Substitutions in a minibinder directed at a DUF892 family protein

The target was a DUF892 family protein from Nocardioidaceae: MSEDTMDDEALHGYLQHHWAGAGAGTSLFRRVAGSHRDPETAATLARLADEVSEDRESLASIMKAVGARPSRIGTVAARVGAELGRLKPNGRILTRPPLTDVIELEALFLAVTGKLAGFELLRSVADTDHRLDVGLLDRLIARTERHRTELARLRLIVGHTRLTGSPAGRQTS

The starting design was a minibinder of 72 residues: SDPGTEVTIDKYGNFSFLFPDLGMYVSVYKDEDGKYILDIYTYAYGVLTKDTYEISEDARNRLYKIAEDFLN

Structure prediction before any mutation:
């Protein structure tokens, strides 16, 4: 194997790792967006969920361009997801730990940070492998940075409320 | 198909789905009061979260059928 060429096996393994992470992150975004009581925050999380899902499709395109095969959502996962989607109007939440909102926003923040790390590494080696679309990676990095900034603010606002029992201070203009 | 997916059904009719590609584990069981309970766990980048729902018997049966179809 030439040191001047991409190690496709290593690249594919790295991409599969991030494909699984993107799936987990998308699932969590959808669940958190659907469960959040504050309408403005819920709407923000729903938009982020849609954008993260689009970015996962872009990751699939990147994988395909380098000969990797993202696992398709399985029939079982799709059927279970459909049933879970039907349950939320009729389901009753029995137990929700007091810090769940904070932990969920923190998990989303960390997921987006891991996603950013993945795109940044791919971008750093794109000059040695023209199959990696530099323009797409630059756009994904920029969007993921915006998502991280939005989540960092939401996490601190919600965290302040949960840790102190009081809303975060007034917004700065 | 469904690589890495694990499905279980125990002798009491409790069942679960593990979806590694989604970082998700779904568990359905009957509690001591006879109610059907759905737990949804999500594991993302080192953080585990959980939601718990009471569901109808019809919803439980539809999920059970999915588990049963996979194992057969």
């Amino acid at each position: 194997m030439s040191e001047d060429t991409m190690d496709d096996e290593a690249l594919h393994g790295y991409l599969q790792h991030h494909w699984a992470g993107a799936g987990a992150g998308t699932s969590l975004f959808r669940r958190v967006a659907g469960s959040h009581r504050d309408p403005e925050t819920a709407a923000t999380l729903a938009r982020l969920a849609d954008e993260v899902s689009e970015d996962r499709e872009s990751l699939a395109s990147i994988m395909k361009a380098v000969g990797a095969r993202p696992s398709r959502i399985g029939t079982v996962a799709a059927r279970v997801g459909a049933e879970l989607g039907r349950l939320k109007p009729n389901g009753r939440i029995l137990t929700r730990p007091p810090l769940t909102d904070v932990i969920e926003l923190e998990a989303l923040f960390l997921a987006v940070t891991g996603k950013l790390a993945g795109f940044e590494l791919l971008r750093s080696v794109a000059d040695t492998d023209h199959r990696l679309d530099v323009g797409l990676l630059d756009r994904l990095i920029a969007r993921t940075e915006r998502h991280r900034t939005e989540l960092a603010r939401l996490r601190l606002i919600v965290g302040h409320t949960r840790l102190t029992g009081s809303p975060a201070g007034r917004q700065t203009s | 198909s469904d690589p890495g997916t694990e499905v279980t059904i125990d002798k009491y009719g409790n069942f679960s789905f593990l979806f590694p590609d989604l970082g998700m584990y779904v568990s359905v069981y009957k509690d001591e009061d006879g109610k059907y309970i759905l737990d949804i766990y999500t594991y993302a980048y080192g953080v585990l979260t959980k939601d718990t729902y009471e569901i109808s018997e019809d919803a439980r049966n539809r999920l059970y059928k999915i588990a049963e179809d996979f194992l057969n």

The site was mostly helical. Target Val76, Ala77 and Val80 formed a nonpolar patch that met binder Phe17, Phe19 and Phe70, while target Arg79 and Glu83 paired with binder Asp69 and Arg62. Target Arg31 engaged binder Thr42, Thr49 and Asp51, and binder Tyr45 lay over target Gly21, Ala111 and Gly114. The binder's fifth strand made backbone hydrogen bonds with target Arg92 and Leu94.

All structures and binding outcomes described here were computed, and none was measured. Each step was made on the baseline, the best design up to that point, and compared with it.

In step 1, the model indicated that T42S+Y45N+D51K likely diminished binding greatly. The variant could not be placed reliably on the target. Binder Asp51 had formed salt bridges with target Arg31 and Arg96, which a lysine would be expected to repel. The binder also lost the Tyr45 ring and a methyl group from Thr42, beside target Leu28, so no single substitution could be blamed.

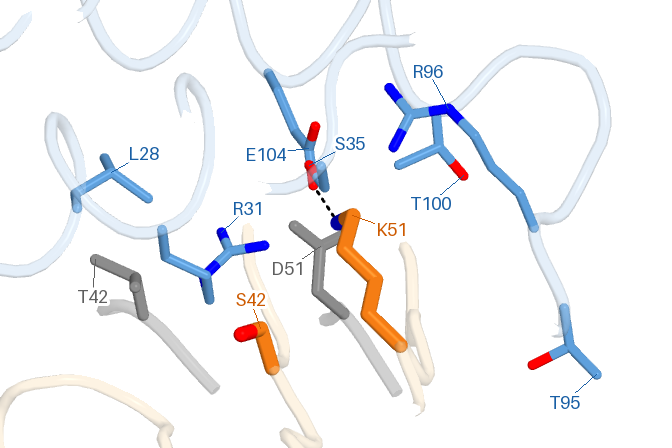
D51K and T42S near target Leu28, Arg31, Arg96 and Glu104, with old side chains in gray, new ones in orange and target residues in blue. In every panel, a dashed line is a polar contact in that particular model; a bond that most other predictions lack is treated as absent in the text.

Step 2 introduced D21T+D51Y, which tended to worsen predicted binding. Binder Thr21 touched target Ser71 without the aspartate's hydrogen bond. Binder Tyr51 lay against target Arg31 and hydrogen-bonded to Glu104, but both salt bridges were gone, as were the hydrogen bonds from binder Thr42 and Thr49 to that arginine. Disruption of this polar network plausibly outweighed the extra contacts made by binder Tyr45.

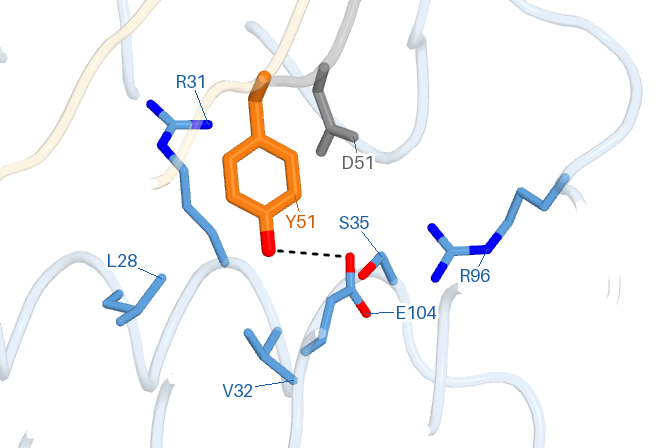
D51Y with target Leu28, Arg31, Arg96 and Glu104.

After R62S+F70Y in step 3, modelled binding moved neither up nor down appreciably. Binder Ser62 still touched target Glu83, though without the arginine's salt bridge, and binder Tyr70 covered target Val76 as phenylalanine had. The salt bridge therefore appeared dispensable in this setting.

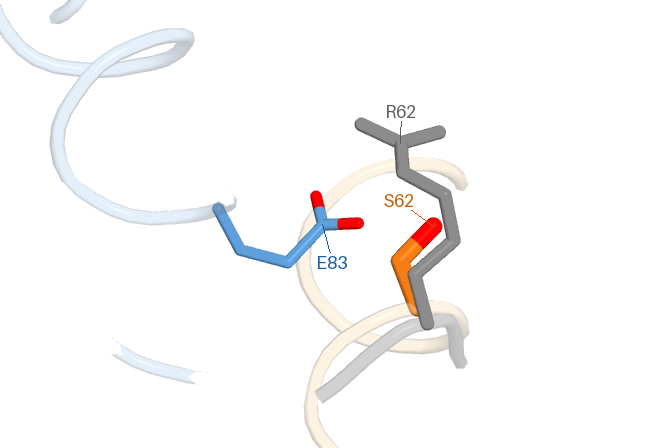
R62S beside target Glu83.

From what the model showed in step 4, A59M+F70H+N72Q likely had little effect on binding. Binder Ala59 had only grazed target Leu87, whereas the longer methionine reached both Leu87 and Glu83. Binder His70 kept the contact with target Val76, and position 72 remained uninvolved. The backbone hydrogen bonds to target Arg92 and Leu94 were lost, perhaps cancelling any gain from the methionine.

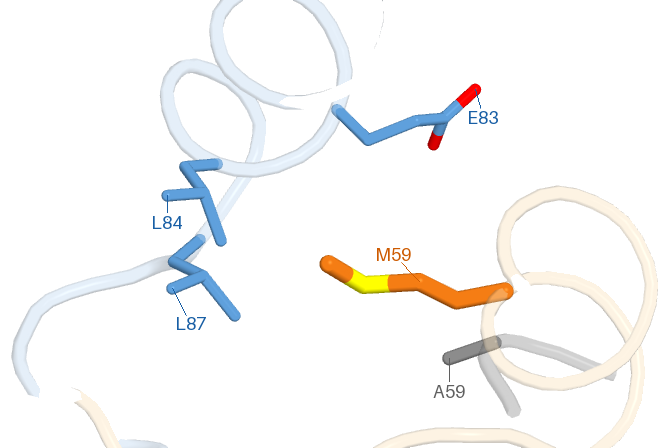
A59M with target Glu83, Leu84 and Leu87.

Step 5 made F70Y alone, which tended to leave predicted binding unchanged. The ring rested against target Val76 with or without its hydroxyl group. Together with the histidine variant, this suggested that the position accepted several kinds of aromatic ring.

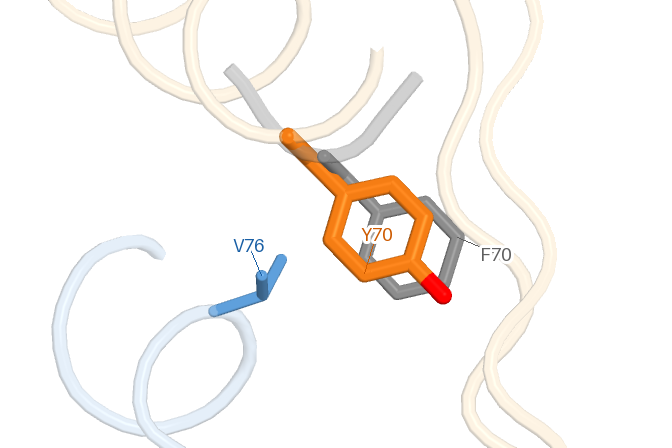
F70Y beside target Val76.

After T42E in step 6, modelled binding moved downward from the baseline. Binder Thr42 had touched target Leu28 and hydrogen-bonded to Arg31. Glutamate might seem a natural partner for that arginine, but no dependable arrangement of the complex emerged. One possible reason was the cost of stripping water from a carboxylate beside a leucine.

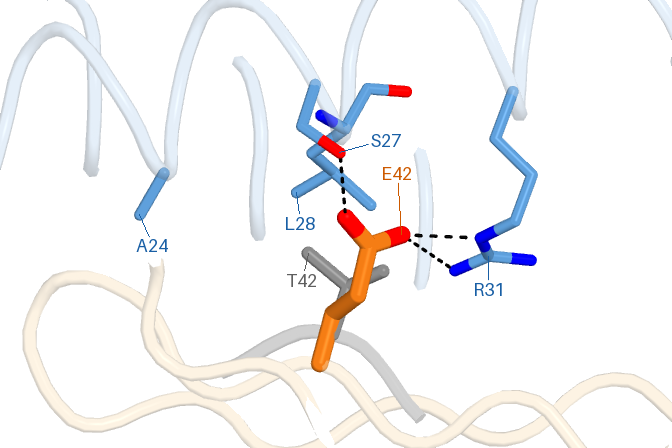
T42E with target Ala24, Ser27, Leu28 and Arg31.

In step 7, the model suggested that L22N+G23A+T52N likely made no real difference to binding. Binder positions 22 and 23, previously at the fringe of the interface, gained a backbone hydrogen bond with target Ala24 and a contact with target Ala20, respectively. Binder Asn52 stayed against target Leu94 but lost its backbone bond, and the network around target Arg31 thinned. Gains and losses seemed to balance.

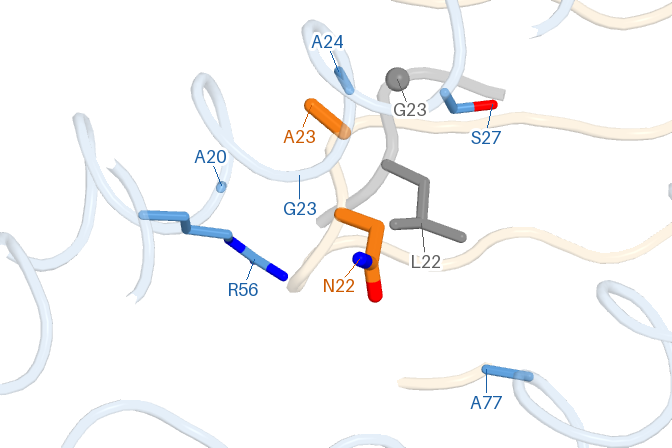
L22N and G23A with target Ala20, Gly23, Ala24, Ser27 and Ala77.

Step 8 brought P3G+Y45D+V47I, which worsened predicted binding sharply. The variant had no trustworthy placement, so only the old contacts offered clues. Binder Pro3 had made no lasting contact, Val47 had touched target Ala107, and binder Tyr45 had covered two glycines and an alanine. Such a surface can accommodate a flat ring but offers little to a charge, making Y45D a plausible, though unproven, cause.

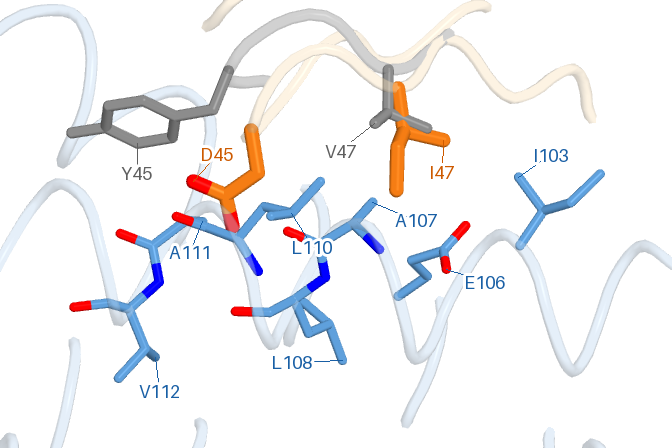
Y45D and V47I, with the variant laid onto the earlier design's pose, near target Glu106, Ala107, Leu110 and Ala111.

After D21F+A59W+I66Y in step 9, computed binding moved downward. Binder Phe21 met target Ala20 in place of the hydrogen bond to Ser71. Binder Trp59 reached target Leu87 and Asn90, binder Tyr66 retained the contacts with target Arg79 and Val80, and both hydrogen-bonded to target Glu83. However, the binder shifted, with its Thr42 leaving target Leu28 and its Tyr45 leaving target Gly114. The three larger side chains may have gained local contacts at the expense of overall fit.

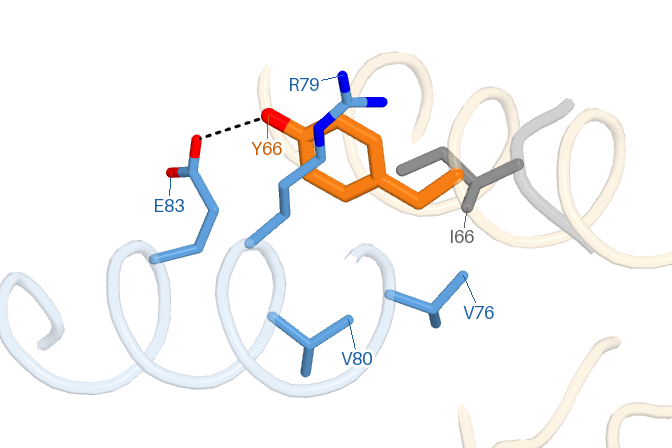
I66Y with target Val76, Arg79, Val80 and Glu83.

According to the model, Y45D+F70Y in step 10 likely diminished binding. The binder shifted, and its Asp45 lay near the like charge of target Glu106, away from the surface that tyrosine had covered. Binder Tyr70 touched target Ile73 as well as Val76, while binder Asp2 lost its hydrogen bonds to the target backbone. Because F70Y alone had been neutral, the loss pointed to Y45D.

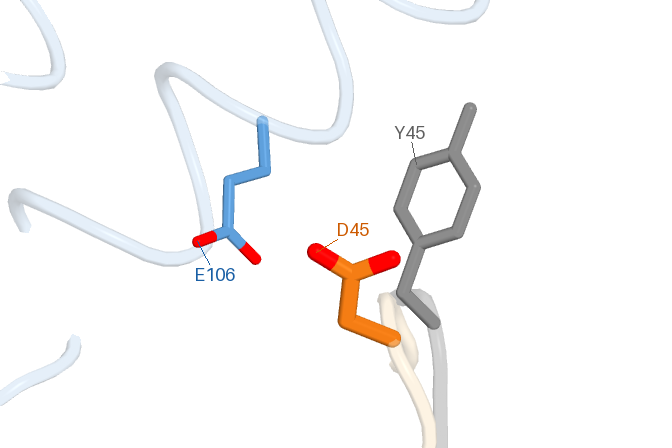
Y45D near target Glu106, with the old binder laid onto the new pose.

Step 11 combined T42I+E54D+A59F, which tended to improve predicted binding. Binder Ile42 gave up the hydrogen bond to target Arg31 but fitted against Ser27, Leu28 and Arg31, suggesting that nonpolar bulk suited this spot better than glutamate had. Binder Phe59 reached target Glu83 and Leu87 across space that alanine had left open. The backbone bond at binder position 54 moved from target Arg92 to Gly91, and that at position 52 from target Leu94 to Ile93. The contributions could not be separated, and all three substitutions were carried forward, replacing the starting design as the baseline.

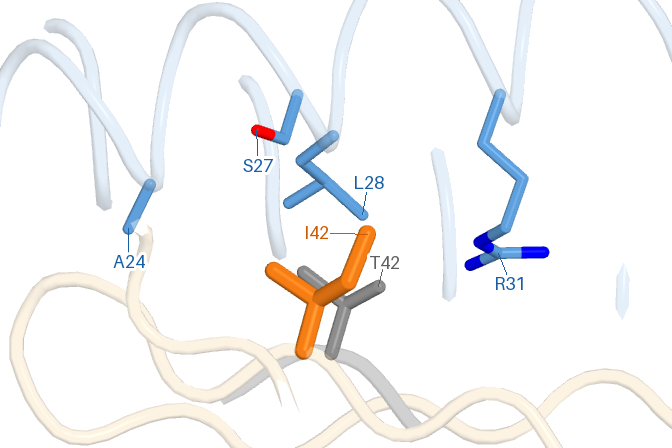
T42I with target Ala24, Ser27, Leu28 and Arg31.

After Y12D in step 12, modelled binding stayed about level with the new baseline. Neither tyrosine nor aspartate at this binder loop position engaged the target consistently, and contacts elsewhere changed little. The substitution was not retained at this step.

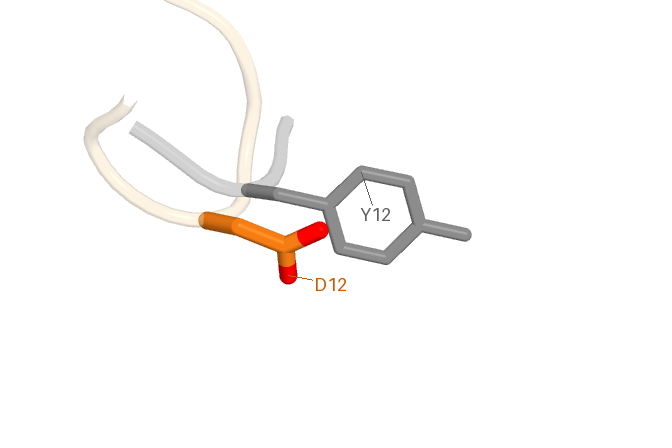
Y12D, with no target residue close enough to be drawn.

In step 13, the model indicated that Y45L+T49E likely diminished binding severely. Binder Leu45 touched target Glu106 and Leu110 instead of the small residues beneath the tyrosine. Binder Thr49 had contacted target Leu28 and hydrogen-bonded to Arg31, whereas the glutamate lay against target Pro97. Nonpolar character alone may have been insufficient at position 45, although T49E could also have caused the loss.

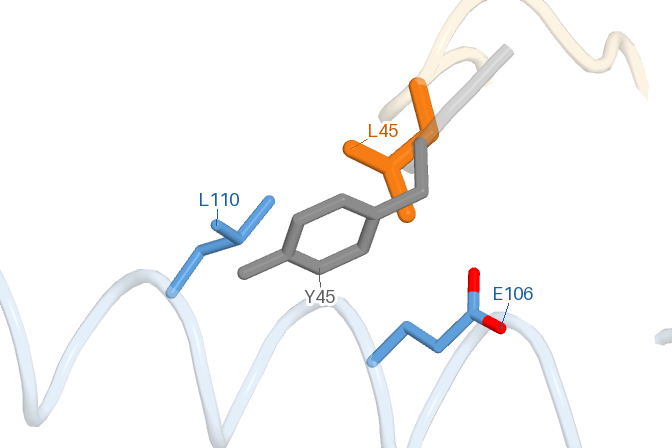
Y45L near target Glu106 and Leu110, with the old binder laid onto the new pose.

Step 14 made F19L, which tended to improve predicted binding. Leucine touched the same target residues as phenylalanine, namely Val76, Ala77 and Val80. Nearby, binder Thr5 reached target Val76, and binder Asp21 exchanged its bond to target Ser71 for contact with Ile73 and a bond to the Gly74 backbone. The smaller side chain may have let the neighboring loops settle closer. F19L joined the baseline.

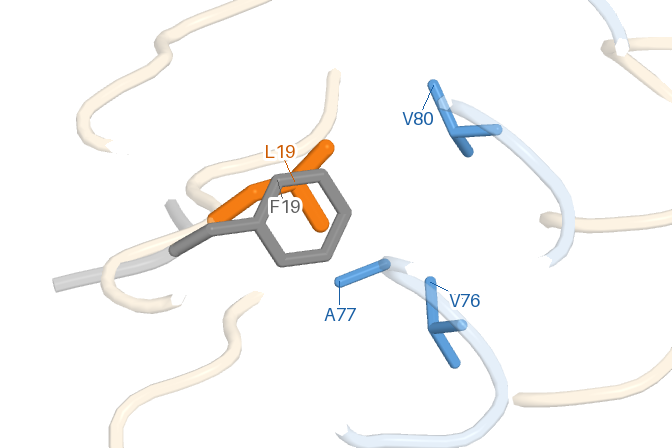
F19L with target Val76, Ala77 and Val80.

After R62F in step 15, computed binding moved steeply downward. Binder Arg62 had paired with target Glu83, and the variant yielded no credible complex. Since serine had been tolerated here earlier, loss of the salt bridge was an unlikely explanation on its own. More probably, a rigid nonpolar ring fitted poorly beside the charged target residues Glu83 and Arg86.

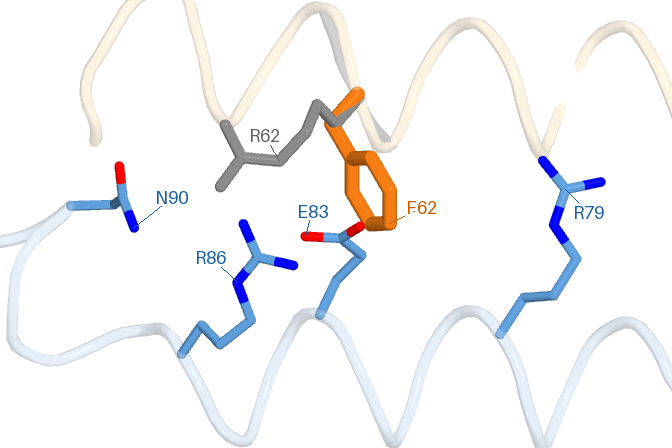
R62F, with the variant laid onto the earlier design's pose, near target Arg79, Glu83, Arg86 and Asn90.

From what the model showed in step 16, P3E+Y12D likely enhanced binding. Neither position made persistent contact before or after, so direct contacts did not explain the result. Binder Ser1 gained a backbone hydrogen bond with target Arg72, and binder Lys35 no longer lay near the like charge of target Arg92. Removing proline may have freed the amino terminus, but P3E was never tested alone, and Y12D had been neutral on a different baseline. Both were kept.

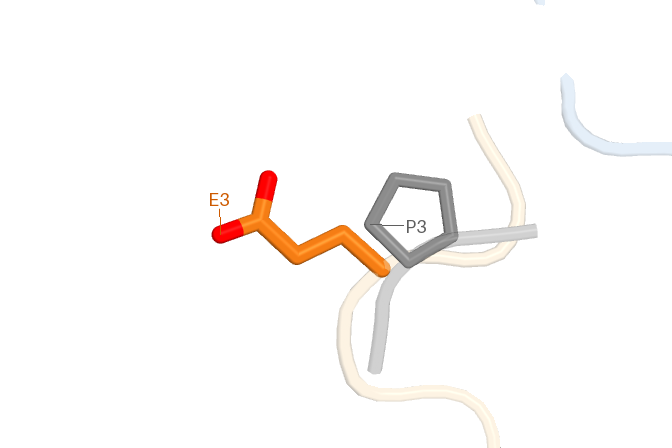
P3E, with no target residue close enough to be drawn.

The best design overall carried P3E+Y12D+F19L+T42I+E54D+A59F. Its interface was modelled with confidence, and it was predicted to bind far better than the starting design.

Its sequence was: SDEGTEVTIDKDGNFSFLLPDLGMYVSVYKDEDGKYILDIYIYAYGVLTKDTYDISEDFRNRLYKIAEDFLN

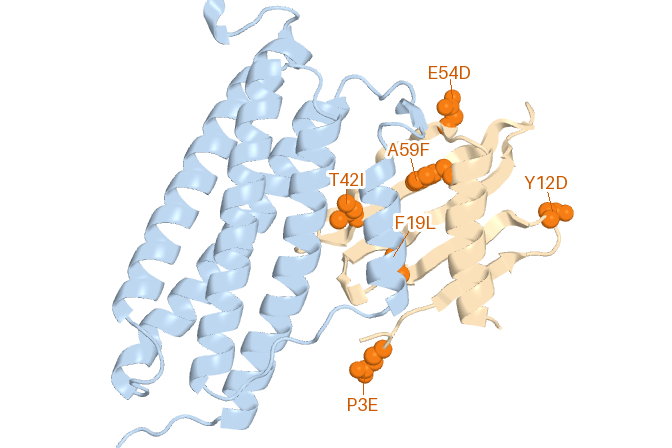
The whole final complex, with the target in pale blue, the binder in pale orange and the side chains that differ from the start as orange spheres.

Taken together, the predictions favored a binder with nonpolar side chains sized to the target's helical surfaces. Leucine was preferred to phenylalanine at binder position 19, against target Val76, Ala77 and Val80. Binder Ile42 against target Leu28, and binder Phe59 against target Leu87, were favored as part of one combination. Tyrosine was favored at binder position 45, over target Gly21, Ala111 and Gly114, since every variant that replaced it fared worse. Among polar contacts, the best design kept binder Thr49 bonded to target Arg31, binder Asp51 paired with target Arg31 and Arg96, and backbone pairing along the fifth strand. Binder position 70 tolerated each aromatic ring tried.

The predictions disfavored acidic residues at binder positions 42 and 45 and phenylalanine at 62. With less certainty, because these changes came only in combinations, they also argued against replacing binder Asp51, putting glutamate at 49, or adding several large rings at once.